# Substitutions in a minibinder against a DUF86 protein

Our starting design was a 63-residue minibinder that laid two helices against a largely helical site on its target, a bacterial DUF86 domain-containing protein. Every structure and every effect on binding here came from computation, not from an experiment.

Here is the target: MTKTQASRRVITERLALVERMVDQLRALPSGDLETFLADSRNVWTAEACLRRSLEALLDIGRHILAKAYGIPAVSYKDIAAQLGKVGVLSQDEAALFREMAGYRNRMVHFYYELSAEELYQISANRLEDLEAIQAAYRRWMLANAEKLDRPLV

And here is the starting binder: DRRRRRARLRRQYRVIRELYRRVRARRRRRRRDGDDDDDDEDEFRWVLRILESWIKKLKRLLQ

A model of the two together, with the target as the first chain:
């Protein structure tokens, strides 16, 4: 294993997962809190899809840092800062992603504090933030093809 | 139907204010429990930005 290249397949599969999760989140009844709360499955779907999106975006970042830059990020909270430092994310994008990673930490380690109303607010108002990080990864891939493995024939 | 719309706005404002209060209270509790130097502030900022934006908007609409 002499190559220090990021895997196109790992990144694109994770981005596709995020796209599917965002589609599910957009399909939820997000125009009205009462409608959202009327079916507990909306809340469970929002929680699962948001968590999976955040984890997939963080896993892409960890993969890029390790494989393209030789930086093994130990924790999710460090990934955003390191991506900003090496220029995968702009400073504004890194600050945003740091907050998103923080929220994922609440979803996993402090799940009992999260309310259906909080999940509704993120699902209704912050999906573009997920898409902004996806776009930043796609931008990085286009600009750094030499750091990616080659497609197989 | 200005009356109905205003009543909906006041209800929305109360809901958002209460959620904002609860989230901030949770953040304060985490600070008291010995996490003073922890960067866990990031764990609340994403949702607090939404709520602050709504409070500002709803206050303006209700004036």
């Amino acid at each position: 294993m002499t190559k220090t290249q990021a895997s196109r397949r790992v990144i694109t599969e994770r981005l596709a997962l995020v796209e599917r999760m965002v589609d599910q989140l957009r399909a939820l009844p997000s125009g009205d809190l009462e409608t959202f709360l009327a079916d507990s499955r909306n809340v469970w779907t929002a929680e699962a899809c948001l968590r999976r999106s955040l984890e997939a975006l963080l896993d892409i970042g960890r993969h890029i840092l390790a494989k393209a830059y030789g930086i093994p990020a130990v924790s999710y909270k460090d990934i955003a800062a390191q991506l900003g430092k090496v220029g995968v994310l702009s400073q504004d994008e890194a600050a945003l992603f740091r907050e998103m990673a923080g929220y994922r930490n609440r979803m996993v380690h402090f799940y009992y504090e999260l309310s259906a109303e909080e999940l509704y607010q993120i699902s209704a108002n912050r999906l573009e933030d997920l898409e902004a990080i996806q776009a930043a990864y796609r931008r990085w891939m286009l600009a750094n093809a030499e750091k990616l493995d080659r497609p197989l024939v | 139907d200005r009356r109905r719309r205003r009543a909906r706005l006041r209800r929305q404002y109360r809901v958002i204010r209460e959620l904002y209060r609860r989230v901030r209270a949770r953040r304060r509790r985490r600070r008291r429990d010995g996490d003073d130097d922890d960067d866990d502030e990031d764990e609340f900022r994403w949702v607090l930005r939404i709520l602050e934006s709504w409070i500002k908007k709803l206050k303006r609409l209700l004036q």

Along the binder's first helix, Leu19, Val23 and Arg26 followed an acidic stretch of the target made of Glu113, Glu117 and Glu118. Binder Arg30 rested on target Phe110 and formed a salt bridge with Glu113.

On the second helix, binder Trp46 sat among target residues including Leu50, Met100, Tyr103 and Ile122, and hydrogen-bonded to Asp129. Nearby, binder Val47 met target Glu118, while binder Ile50, Leu51 and Trp54 gathered around target Gln121. Binder Asp42 and Arg49 formed salt bridges with target Arg98 and Glu99, respectively.

Each mutant was built on, and compared with, the best design so far, which I'll call the parent sequence. Substitutions always refer to the binder.

## 1. E43Q

E43Q was predicted to make essentially no difference to binding. The glutamate had lain against target Gly102, Asn105 and Arg106, hydrogen-bonding to Asn105. Glutamine, similar in size but neutral, traded Asn105 for Phe110, so neither the charge nor that hydrogen bond seemed essential. The parent sequence stayed as it was.

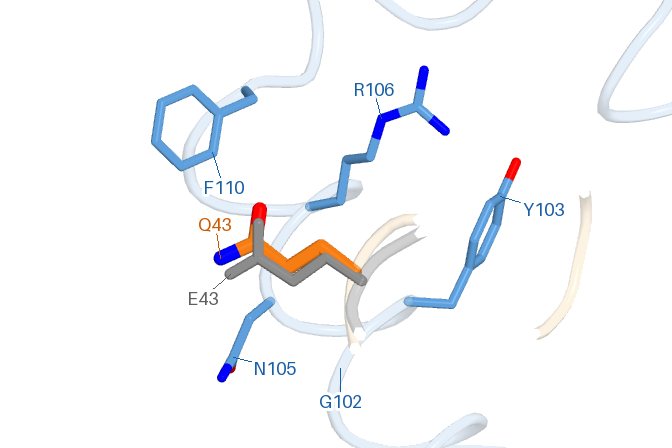
E43Q, with the old side chain in gray, the new one in orange, and target residues including Asn105, Arg106 and Phe110 in blue. Throughout, dashed lines are the polar contacts of just the one model drawn; the text goes by what most predictions agree on, which may be fewer bonds.

## 2. R22A

Checked in silico, R22A looked like a wash. The arginine had only grazed target Glu117, and alanine made no lasting contact. The hydrogen bond from binder Trp54 to target Gln121 also disappeared, apparently at little cost. The substitution was not kept.

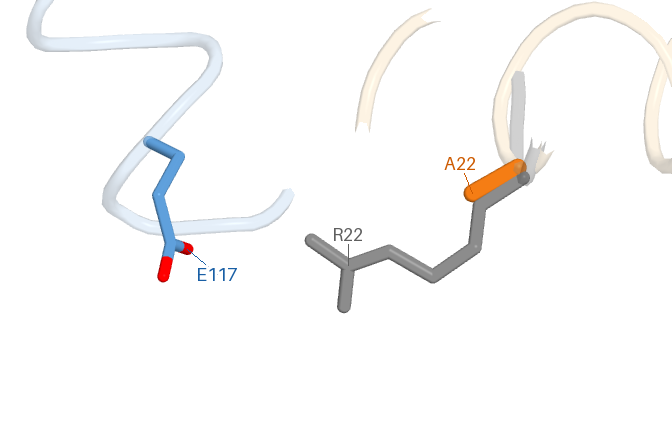
R22A beside target Glu117.

## 3. R22Y

In the R22Y mutant, predicted recognition of the target was essentially unchanged. Tyrosine replaced the faint contact with target Glu117 with a hydrogen bond to the backbone of Glu113. Such a bond may only repay the cost of displacing water, and the parent sequence kept its arginine.

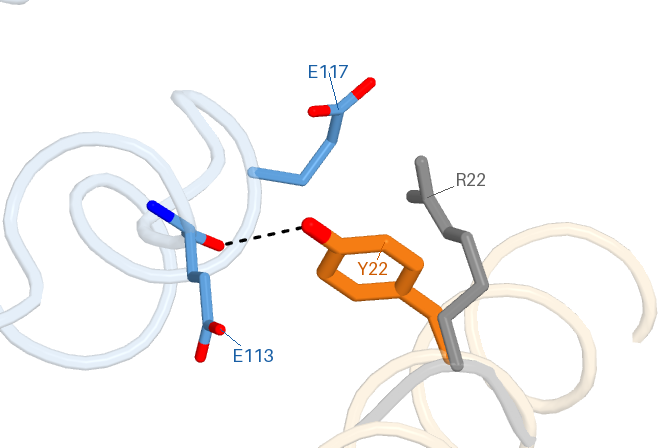
R22Y with target Glu113 and Glu117.

## 4. L51K

L51K was predicted to impair binding severely. Leucine had rested against target Gln121, whereas the lysine mutant could not be placed reliably on the target. A charge may have been costly where a nonpolar side chain had been sheltered, so leucine stayed.

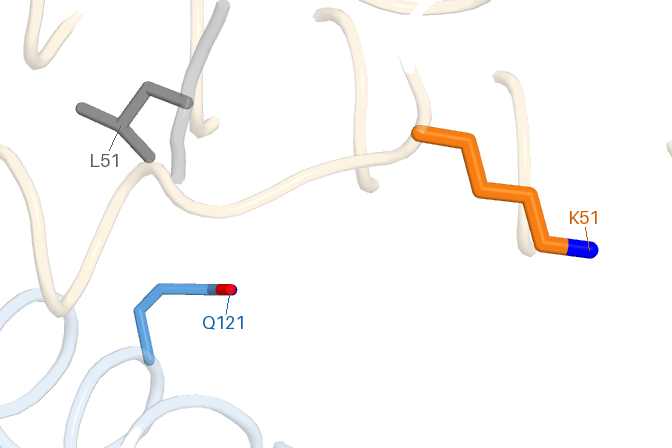
L51K laid onto the parent's pose, beside target Gln121.

## 5. V47R

On computational testing, V47R looked like a major downgrade and was dropped. Valine had packed against target Glu118. You might expect arginine to suit an acidic neighbor, but no dependable binding arrangement emerged. The space likely could not accommodate a long, charged side chain.

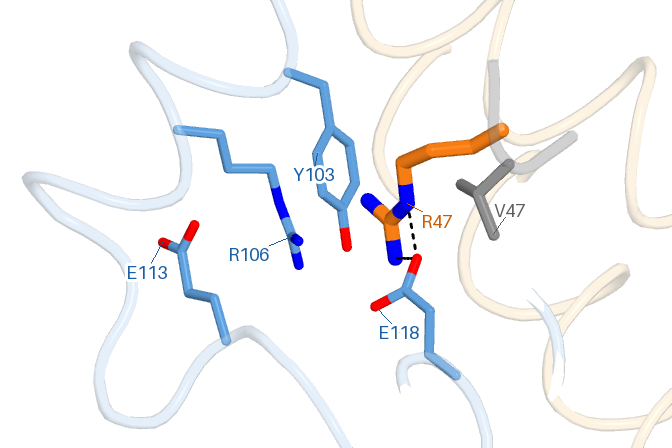
V47R among target Tyr103, Arg106, Glu113 and Glu118.

## 6. R26K, D39W and R49E

With R26K, D39W and R49E together, modelled recognition was far poorer. In the parent sequence, Arg26 had leaned on target Glu113, Asp39 had brushed target Arg98, and Arg49 had paired with target Glu99. The mutant's placement was uncertain. Reversing the charge opposite Glu99 was a plausible cause, but no substitution was tested alone, and none was kept.

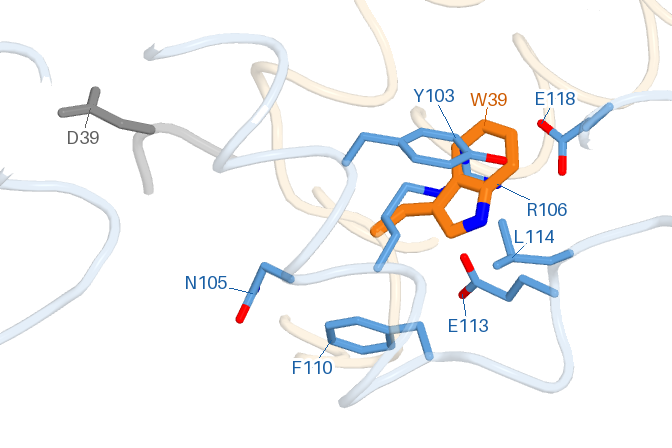
D39W laid onto the parent's pose, with target residues including Asn105, Arg106 and Phe110.

## 7. W46R

W46R drastically weakened predicted binding. Tryptophan had filled a pocket lined by target Leu50, Leu54, Met100, Tyr103 and Ile122, while hydrogen-bonding to Asp129. Arginine gave no trustworthy complex and was rejected. It can donate hydrogen bonds too, but presumably could not replace the broad nonpolar ring.

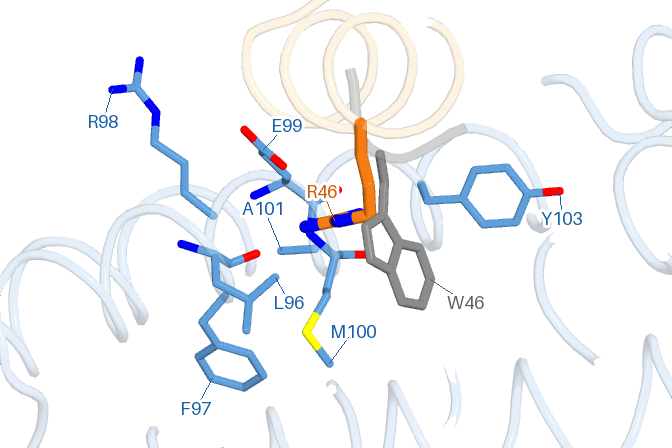
W46R laid onto the parent's pose, near target Leu96, Glu99, Met100 and Tyr103.

## 8. E43P

In silico, E43P looked like a downgrade. Of glutamate's target contacts, proline retained only Arg106. Binder Asp42 lost its salt bridge to target Arg98, and new interactions, including one between binder Arg22 and target Glu117, did not compensate. Proline lacks a backbone amide hydrogen and may have distorted the helix where glutamine had not. Glutamate remained.

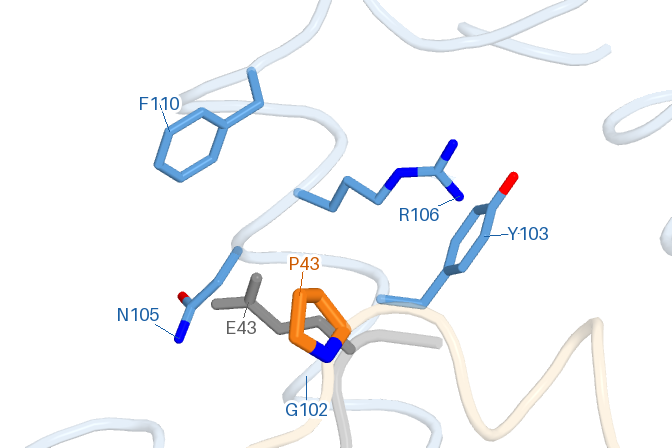
E43P with target Gly102, Asn105 and Arg106.

## 9. L19F

In the L19F mutant, recognition was predicted to be poorer. Leucine had nestled against target Glu117 and Glu118, whose side-chain carbons offer some nonpolar surface. With phenylalanine, the binder's position became unclear. The larger, rigid ring perhaps fitted badly, and leucine was retained.

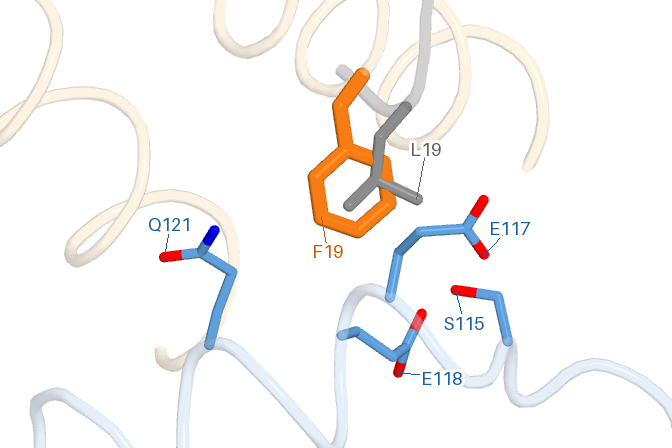
L19F near target Ser115, Glu117, Glu118 and Gln121.

## 10. R27F, E43Q and V47I

Together, R27F, E43Q and V47I were predicted to improve binding. Binder position 27 made no persistent contact before or after, and Gln43 again exchanged target Asn105 for Phe110. Isoleucine kept valine's contact with target Glu118 and also reached Tyr103 and Ile122. Elsewhere, binder Ile16 met target Gln121 and binder Trp54 hydrogen-bonded to target Asn125, while binder Ile50 lost much of its packing.

Isoleucine's extra carbon may have filled a nonpolar gap, but V47I was never tested alone, so the credit belonged to the combination. All three substitutions entered the parent sequence.

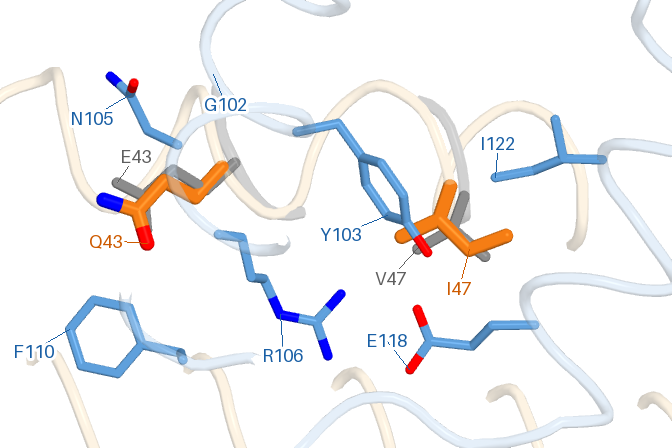
E43Q and V47I with target Tyr103, Arg106, Phe110, Glu118 and Ile122.

## 11. V15E

Checked computationally, V15E looked like an upgrade and was carried forward. Valine had hardly reached target Leu33, whereas glutamate packed against it. Binder Trp54 meanwhile lost its hydrogen bond to target Asn125. No salt bridge appeared, so the benefit may have come from glutamate's longer reach.

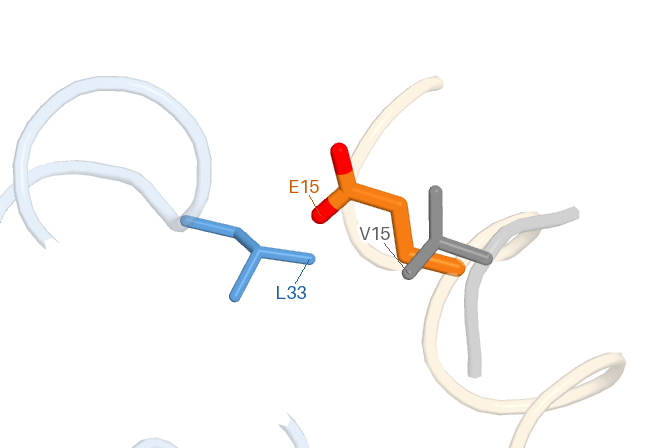
V15E beside target Leu33.

## 12. W46K

In the W46K mutant, computed recognition was much poorer. Tryptophan had occupied the pocket around target Met100, Tyr103 and Ile122, and lysine yielded no convincing complex. As with arginine, a positive charge seemed no substitute for the ring, even with target Asp129 available. Tryptophan stayed.

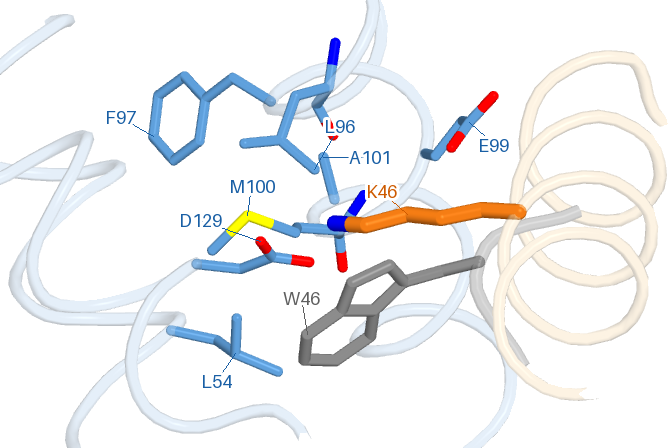
W46K laid onto the parent's pose, near target Leu54, Met100 and Asp129.

## 13. I47K

I47K was predicted to impair binding greatly and was discarded. Isoleucine had touched target Tyr103, Glu118 and Ile122, but the lysine mutant found no well-defined placement. This echoed V47R and suggested that the site preferred nonpolar packing to a charged partner for Glu118.

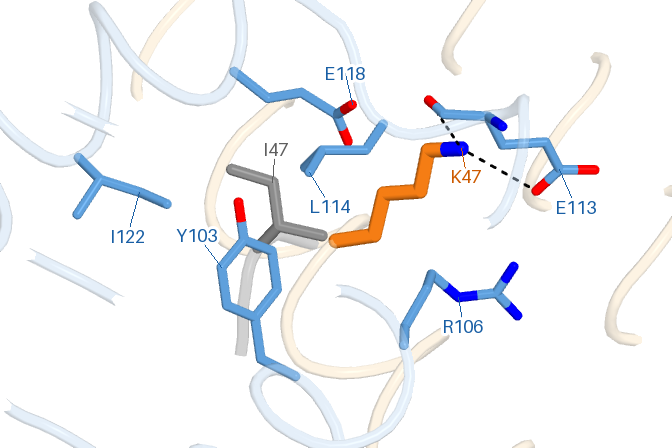
I47K among target Tyr103, Arg106, Glu118 and Ile122.

## 14. R22K

In the calculations, R22K looked like a wash. By now, binder Arg22 formed a salt bridge with target Glu117, while lysine held no stable contact. Like the alanine and tyrosine results, this implied that the position contributed little. The parent sequence was unchanged.

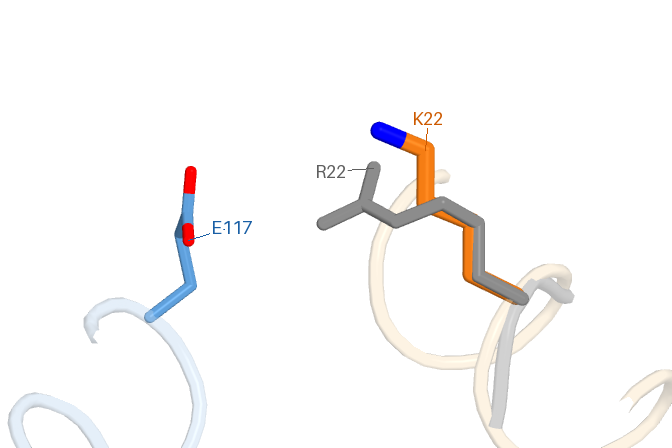
R22K beside target Glu117.

## 15. V23R

In the V23R mutant, predicted recognition fell sharply. Valine had sat against target Glu118. Arginine formed a salt bridge there and a hydrogen bond to target Ser115, but also approached the positive target Arg106, and binder Glu15 lost touch with target Leu33. Repulsion and crowding may have outweighed the new bonds, and valine was kept.

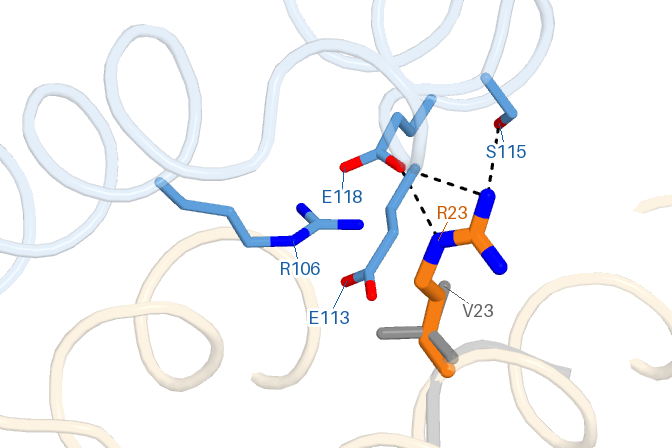
V23R with target Arg106, Glu113, Ser115 and Glu118.

## 16. F44Y

F44Y left predicted binding about the same. Both rings lay against target Arg106, and tyrosine added a hydrogen bond to target Glu113. As with R22Y, an extra polar contact brought no clear gain, perhaps because water served equally well. Phenylalanine remained.

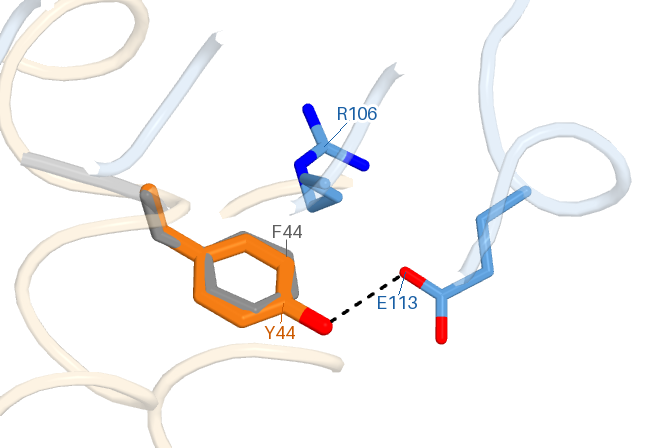
F44Y with target Arg106 and Glu113.

## 17. L19A

Checked in silico, L19A looked like a steep downgrade. Leucine had covered target Glu117 and Glu118, whereas alanine only skimmed Glu117. Since the larger phenylalanine had also fared worse, this spot seemed to need a particular size and shape, and leucine stayed.

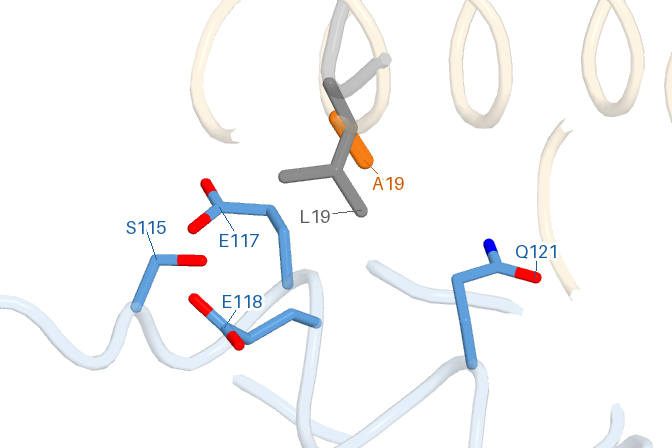
L19A near target Ser115, Glu117, Glu118 and Gln121.

## 18. W54R

In the W54R mutant, modelled recognition was better, and the substitution was adopted. Arginine packed against target Asn125, as tryptophan had. On the other helix, binder Gln12 gained a hydrogen bond to the backbone of target Gly31. That might reflect a small shift of the binder, but the local contacts did not explain the gain.

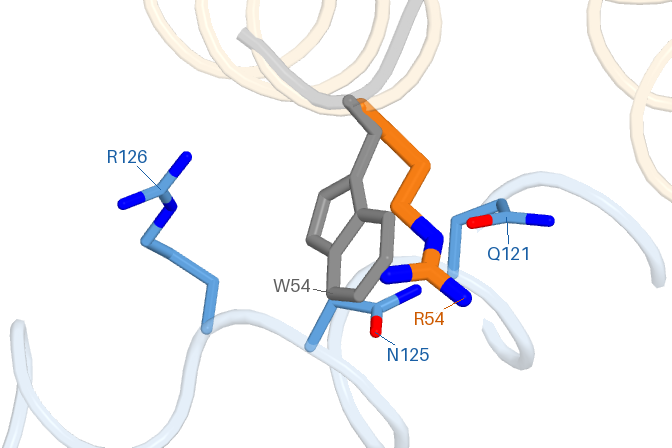
W54R with target Gln121, Asn125 and Arg126.

## What this target wants from a binder

The best design carried V15E, R27F, E43Q, V47I and W54R, and was predicted to bind far better than the start, with a confidently modelled interface.

Here is its sequence: DRRRRRARLRRQYREIRELYRRVRARFRRRRRDGDDDDDDEDQFRWILRILESRIKKLKRLLQ

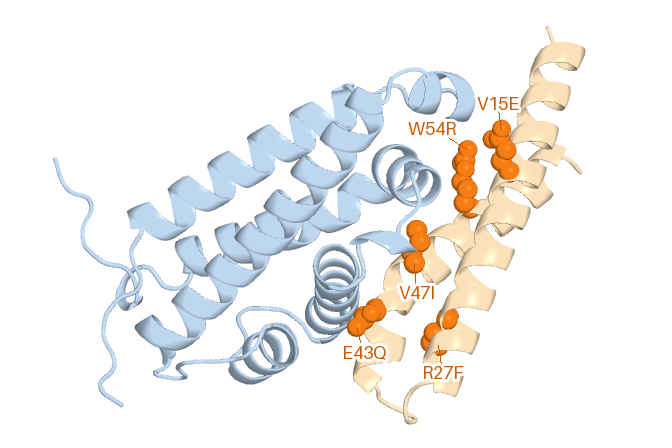
The whole final complex, with the target in pale blue, the binder in pale orange, and side chains that differ from the start as orange spheres.

The predictions favored a closely fitted nonpolar core. At its center was binder Trp46, filling the pocket by target Met100, Tyr103 and Ile122 and hydrogen-bonding to Asp129. Around it they favored aliphatic side chains on the binder: Leu19 and Val23 against target Glu118, Leu51 against target Gln121, and Ile47, which arrived as part of a combination, reaching target Tyr103 and Ile122.

Toward the edges, they favored long, charged side chains at two binder positions, glutamate at 15 and arginine at 54. The salt bridges to target Arg98, Glu99 and Glu113 were present at both start and finish, though none was tested alone. Binder position 22 was permissive, 43 accepted glutamate or glutamine, and 44 accepted phenylalanine or tyrosine.

The predictions argued against proline at binder position 43, and against either alanine or phenylalanine at 19. Above all, they disfavored positive side chains at 23, 46, 47 and 51. Although this face of the target carried many acidic residues, its center appeared to want nonpolar side chains that fitted its shape.